Engineer: The target is a dATP/dGTP pyrophosphohydrolase domain-containing protein from Citrobacter, with this sequence: MTTNNHPANGPLSLDRLHQIREHLLHDTQYSNGGNRAYILADVLKVIDGAIARELVRREHAAWSQATFGDVGPVGPLKHLSKEALEAAAEPGDLSEWADMQFLLWDAQRRAGISDEQ

The starting design is a 75-residue minibinder: NKSLDEVIRENLRIQEEATRRLKKALAEGDEEEMERIVSELMADPSGYAFLYFLIDEEFPTPLGKAVKKIMKKLR

Folding the sequences together gives this model.
């Protein structure tokens, strides 16, 4: 019997990421050490990172919508080009990279482009 | 040594709080508070960068126009 409709076979939602995280926490709690415990800890870091990044992306989207309203993707894309020039002048400045990430997220959202496409 | 993820969260928090304070001051007509907030942001490179984003004419808003006027006054 196949499990093609099992949640593990579909796109990962924030709820699914939390569910996976809870499961991994229980596995880590009962692991008796060894390489399995280290691997589980690393996988948990990946899951936590994915959750944190998705939460920030959603919060930025809400801020951008409230601040600028229903605009298209062209404004964010044009500003991204300006931000890339700022980053080129200071490529070690993480603030420039953070701002480019916000603009890319916002442009993709306003264009209707998702990670699942 | 901050990670990129930490800077992303910090920049978002700064943007949200600055916008909240500026929108409140604009709605209340509190020009002195607007000038105080803009002055605080202009004193820091990251804050200055945020102000340039907020006043970008590719996204004209009443808030951006008010902030741009204040930035010209404070120079």
């Amino acid at each position: 019997m196949t499990t093609n409709n099992h949640p593990a076979n579909g796109p990962l939602s924030l709820d699914r990421l939390h569910q996976i995280r809870e499961h991994l926490l229980h596995d880590t709690q009962y692991s008796n050490g060894g390489n399995r415990a280290y691997i589980l800890a690393d996988v948990l870091k990946v899951i936590d990172g994915a959750i944190a990044r998705e939460l920030v992306r959603r919060e930025h989207a809400a801020w951008s919508q409230a601040t600028f309203g229903d605009v298209g993707p062209v404004g964010p894309l044009k500003h991204l080009s300006k931000e890339a020039l700022e980053a080129a002048a200071e490529p070690g400045d993480l603030s420039e990279w953070a701002d480019m990430q916000f603009l890319l997220w916002d442009a993709q959202r306003r264009a209707g482009i998702s990670d699942e496409q | 040594n901050k990670s990129l993820d930490e800077v992303i969260r910090e920049n978002l928090r700064i943007q949200e709080e600055a916008t909240r304070r500026l929108k409140k001051a604009l709605a209340e007509g509190d020009e002195e508070e607007m000038e105080r907030i803009v002055s605080e942001l202009m004193a820091d490179p990251s804050g200055y960068a945020f102000l340039y984003f907020l006043i970008d004419e590719e996204f004209p808003t009443p808030l951006g126009k008010a902030v741009k006027k204040i930035m010209k006054k404070l120079r």

Where does it sit?

Analyst: On a mostly helical site. Binder helix 1 runs from the target's L94, W97, A98 and F102 past E59 and H60 to W63. Binder helix 3 and the following loop cover the target's F68, G75, P76 and H79. All structures and binding effects here are computed estimates that experiments would have to confirm.

Engineer: The first round makes two binder replacements, L12→F in helix 1 and T61→V in the loop. What happens?

Analyst: The variant is predicted to bind more weakly. F12 keeps leucine's contacts with the target's E59, H60 and F102 and reaches W63, but binder Q15 loses W63 and binder N11 loses its hydrogen bond to target D99. The ring may crowd its neighbors. V61 touches target F68 as threonine does.

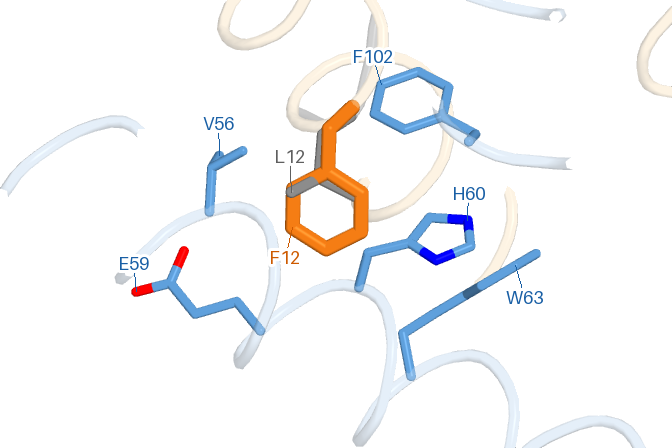
L12→F near target E59, H60, W63 and F102, with the old side chain gray, the new one orange and target residues blue. Throughout, dashed lines are the polar contacts of just the one model drawn; the discussion ignores those that don't recur across predictions.

Engineer: What about L4→A, D5→Y, I8→V and L12→M, all in helix 1?

Analyst: Predicted affinity falls sharply, and the binder has no reliable placement. The original L4, I8 and L12 form a hydrophobic strip against the target's W97, A98 and F102, while D5 pairs with target R53. Disturbing all of this together probably undermines the helix's seating.

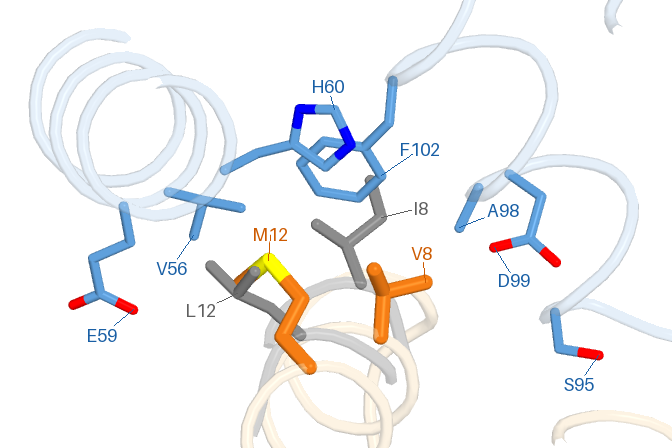
I8→V and L12→M beside target V56, E59, H60, A98 and F102.

Engineer: And I8→V with R9→M?

Analyst: That pair is expected to hurt. Valine, a carbon shorter, keeps the target's A98 and F102 but misses Q101, and binder N11 slips off F102. M9 retains arginine's contact with target V56 without its charge. Looser packing is a plausible cause.

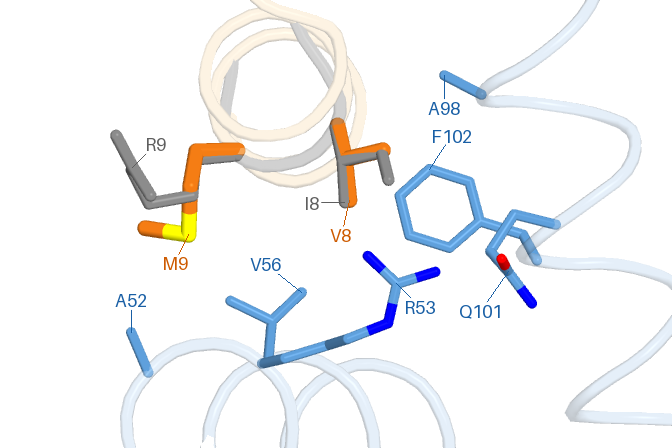
I8→V and R9→M with target V56, A98, Q101 and F102.

Engineer: Next come I8→H, Q15→A and K23→N in helix 1, with F59→W in the loop.

Analyst: Predicted affinity stays about level. H8 keeps the target's A98 and Q101 and trades F102 for V56 and W105. A15 stays against target W63, adding a hydrogen bond through its own backbone. N23 loses lysine's bond to the target's A66 backbone, while W59 gains one to that of G75. Gains and losses may cancel, and the starting design remains the working design.

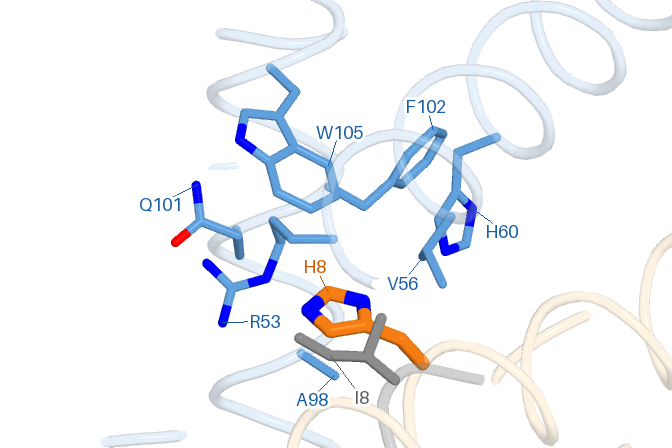
I8→H among target V56, A98, Q101, F102 and W105.

Engineer: How do Y52→K and F53→A in helix 3 fare?

Analyst: This variant is predicted to bind more tightly and becomes the working design. Tyrosine only grazes target H79, whereas K52 forms a salt bridge with target E86. A53 gives up most of phenylalanine's packing against the target's W63, F68, H79 and L103. The new charge pair may outweigh that loss, though the replacements come together.

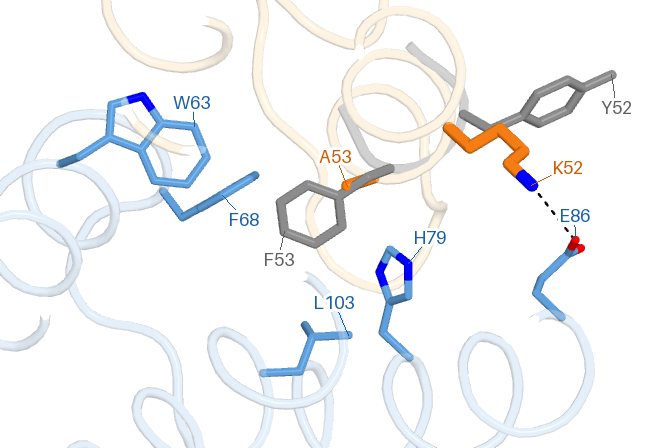
F53→A and Y52→K with target W63, F68, H79, E86 and L103.

Engineer: From there, what do R9→P, E16→A, K52→Q and E58→Q do?

Analyst: Predicted affinity falls. Neutral Q52 loses the salt bridge to target E86, and Q58 only brushes the target's G75 and K78, where glutamate rests. P9 nearly leaves target V56, and proline may also distort helix 1. A16 removes a like-charge approach to target E59, but sheds most of its packing too.

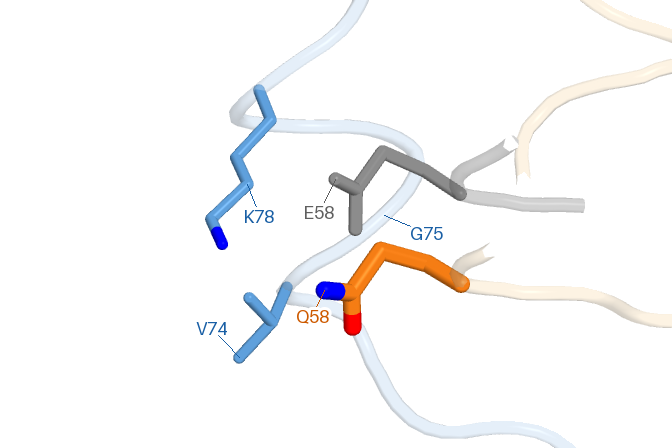
E58→Q near target V74, G75 and K78.

Engineer: What about K2→E and D5→S, near the binder's N-terminus?

Analyst: The prediction is weaker binding. Position 2 hardly meets target L94 with either side chain. Short, neutral S5 loses aspartate's salt bridge to target R53, which is the likelier explanation.

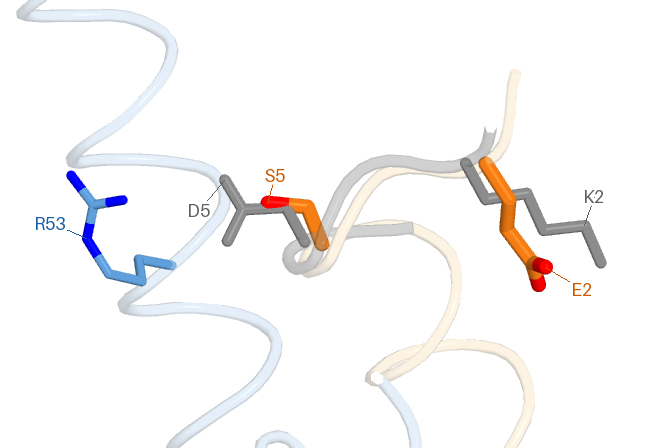
K2→E and D5→S with target R53.

Engineer: Suppose L12→A comes with K52→F.

Analyst: That is expected to hurt badly, and no dependable complex emerges. Alanine is probably too small to fill leucine's place among the target's E59, H60 and F102, and phenylalanine cannot form a salt bridge with target E86.

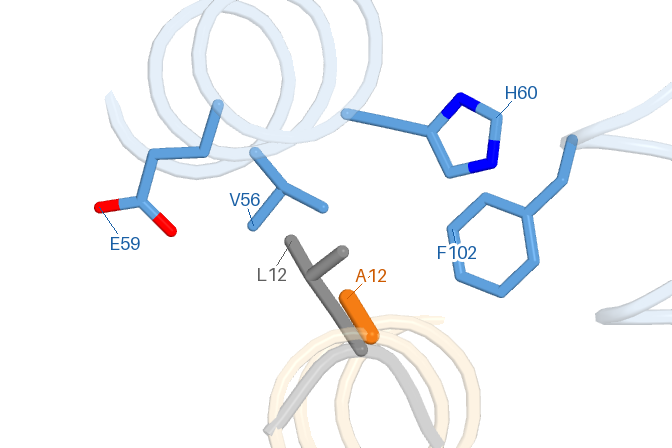
L12→A beside target V56, E59, H60 and F102.

Engineer: And D5→V in helix 1 with A49→I in helix 3?

Analyst: Predicted affinity drops steeply. V5 loses target R53 and merely skims A52. I49 presses against the target's E83 and D99, where alanine makes little contact, and binder D56 loses its salt bridge to target K82. The lost charge pairs, or a greasy group against acids, could be responsible.

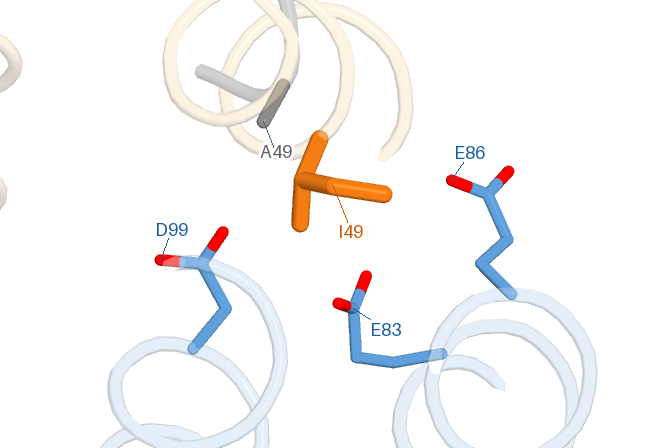
A49→I near target E83, E86 and D99.

Engineer: What follows from V7→R and I8→V?

Analyst: The variant is predicted to bind far more weakly. R7 keeps the target's L94 and S95 and adds A98, bringing a charge to a largely nonpolar patch. V8 gains target W105 but again misses Q101, and binder N11 again loses F102. The contacts alone do not explain so large a drop.

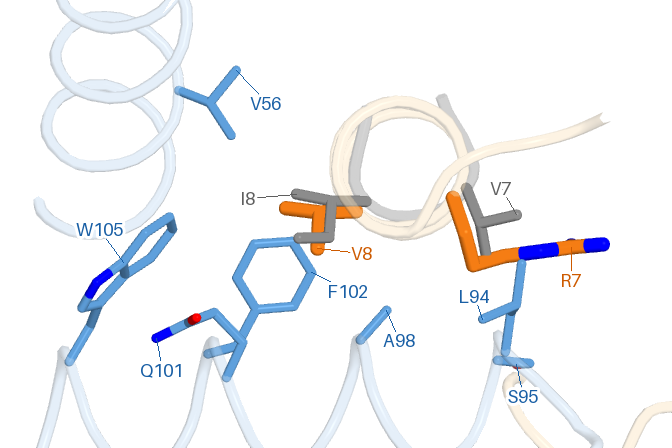
I8→V and V7→R with target L94, S95, A98, Q101, F102 and W105.

Engineer: The next round combines L12→A, A49→V, F50→Y and F59→M.

Analyst: Predicted binding is much weaker, with no trustworthy pose. Besides shrinking position 12, this alters F50, which leans on target W63, and removes the F59 ring from the target's F68, G75, P76 and H79. L12→A recurs as a suspect but is not isolated.

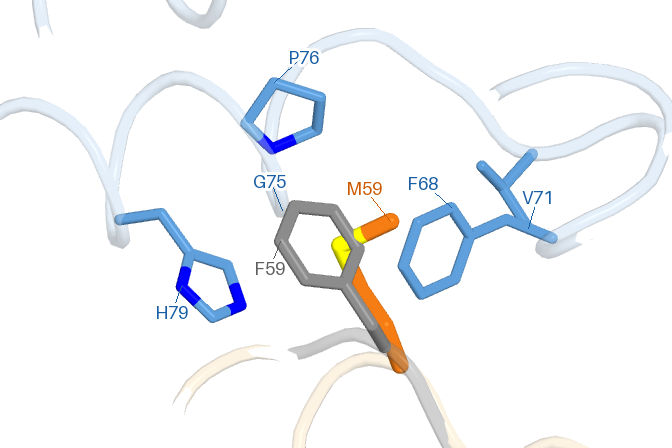
F59→M with target F68, V71, G75, P76 and H79.

Engineer: How about S3→E, D5→Y, R9→T and N11→D?

Analyst: Together they are expected to hurt greatly. Asparagine at 11 hydrogen-bonds to the target's S95 and D99, while aspartate loses those bonds and sets its negative charge beside D99, probably repelling it. Y5 touches target R53 without a salt bridge, and T9 scarcely reaches V56. E3's closer contact with target L94 apparently cannot compensate.

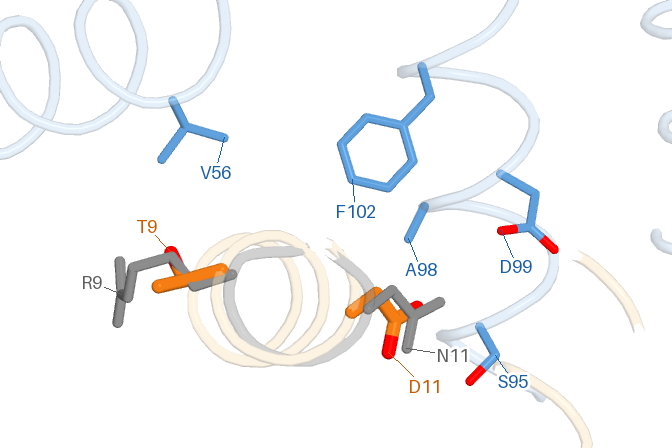
N11→D and R9→T near target V56, S95, D99 and F102.

Engineer: What if A53→F restores the ring, alongside I55→L?

Analyst: Predicted affinity is essentially unchanged, so the working design keeps A53. F53 regains the target's W63, F68, H79 and L103, while position 55 makes no lasting target contact either way. The ring thus seems dispensable, which points to K52 as the source of the earlier gain.

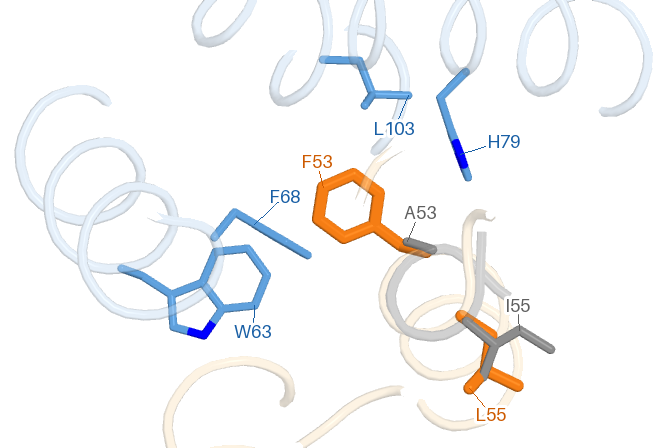
A53→F and I55→L with target W63, F68, H79 and L103.

Engineer: And L4→A with L12→N?

Analyst: A large fall in affinity is predicted, and the binder's position becomes uncertain. Alanine offers less surface to the target's L94, W97 and A98, and polar asparagine probably suits the space beside F102 poorly. Two hydrophobic supports of helix 1 go at once.

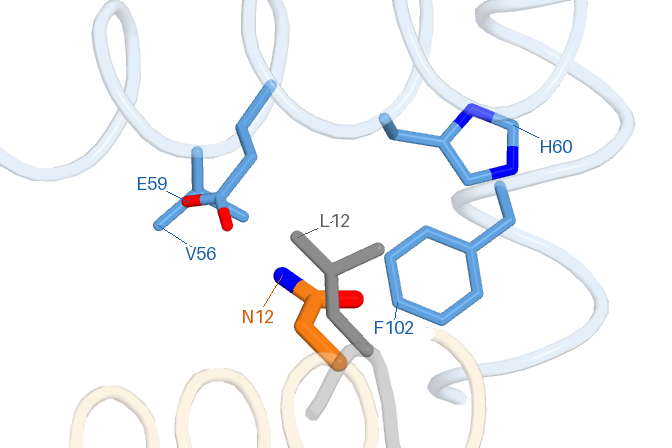
L12→N laid onto the working design's pose, beside target V56, E59, H60 and F102.

Engineer: What do V7→L, I8→L, Q15→M and E58→F give?

Analyst: They are expected neither to help nor to hurt, and none is kept. L7 adds target A98, L8 preserves isoleucine's contacts, M15 adds a backbone hydrogen bond to target W63, and F58 lies against the target's G75 and K78 as glutamate does. Binder N11 loses its bonds to target S95 and D99, perhaps offsetting the gains.

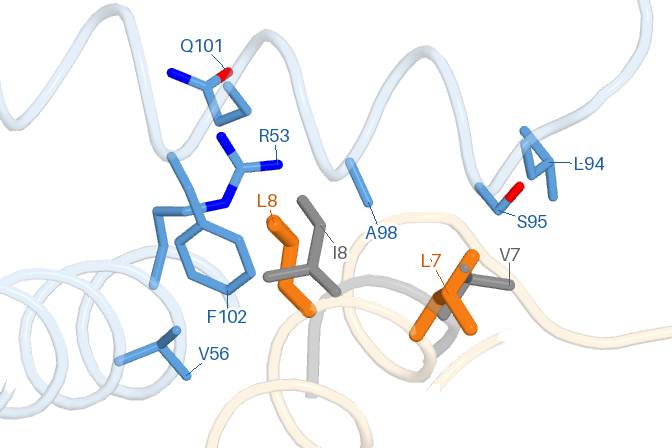
I8→L and V7→L with target L94, S95, A98, Q101 and F102.

Engineer: Now take I8→L with A49→L, E58→Y and F59→D.

Analyst: Predicted affinity rises, and this becomes the working design. L8 keeps the target's A98, Q101 and F102 and adds R53 and W105. L49 rests against target E86, while binder K52 loses its salt bridge there. Y58 takes over the target's F68, G75 and P76 from the old F59, and D59 meets target V71. Binder E57 gains a hydrogen bond to target H79, and N11 one to the S95 backbone. The benefit may come from this rearrangement as a whole.

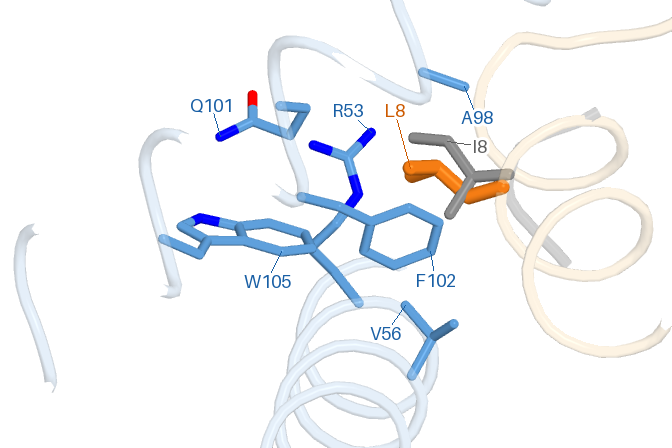
I8→L among target R53, A98, Q101, F102 and W105.

Engineer: And N11→V, L12→M, Q15→D and L49→Q?

Analyst: This variant is predicted to bind much more weakly. V11 touches target F102 but cannot make asparagine's hydrogen bonds to S95 and D99. M12 trades target F102 for W63, D15 stays against W63 with an added charge, and Q49 only brushes the acids around target E86. A poorer fit along helix 1 is a likely contributor.

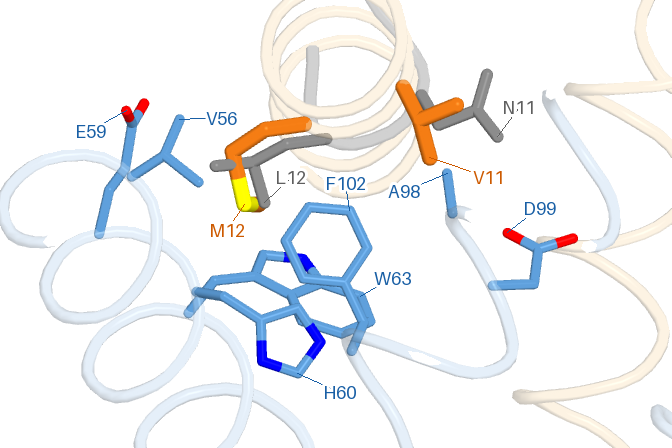
L12→M and N11→V near target E59, H60, W63, D99 and F102.

Engineer: Which design comes out best overall?

Analyst: The one carrying I8→L, A49→L, Y52→K, F53→A, E58→Y and F59→D. It has a confidently modelled interface and is predicted to bind far more tightly than the start: NKSLDEVLRENLRIQEEATRRLKKALAEGDEEEMERIVSELMADPSGYLFLKALIDEYDPTPLGKAVKKIMKKLR

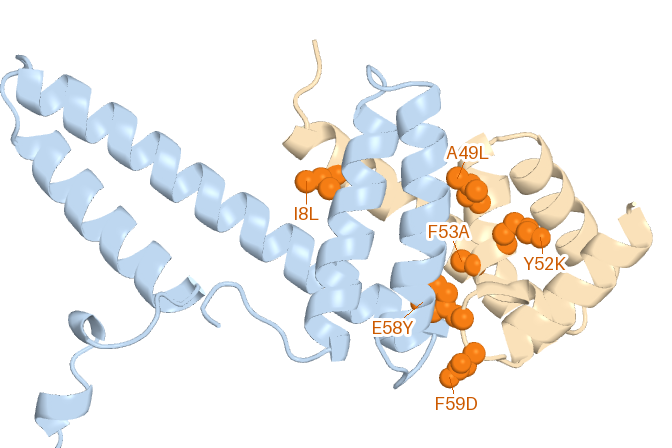
The final complex, with the target pale blue, the binder pale orange and side chains that differ from the start as orange spheres.

Engineer: So what does this target want from a binder?

Analyst: The predictions favor a hydrophobic strip on helix 1: L4 against the target's W97 and A98, a side chain such as leucine at 8 that reaches Q101, and L12 against E59, H60 and F102. Beside it they favor D5 paired with target R53, and neutral, polar N11 facing S95 and D99.

Farther along, they favor an aromatic ring over the target's F68, G75 and P76, from binder position 58 or 59. Position 53 can be small. Target E86 accepts either a salt bridge from K52 or packing from L49.

The predictions argue against valine at 8, an acid facing target D99, losing the charge at 5, and shrinking L4. Every variant that replaces L12 also fares worse. Since the replacements always come in groups, these preferences are inferences from recurring patterns.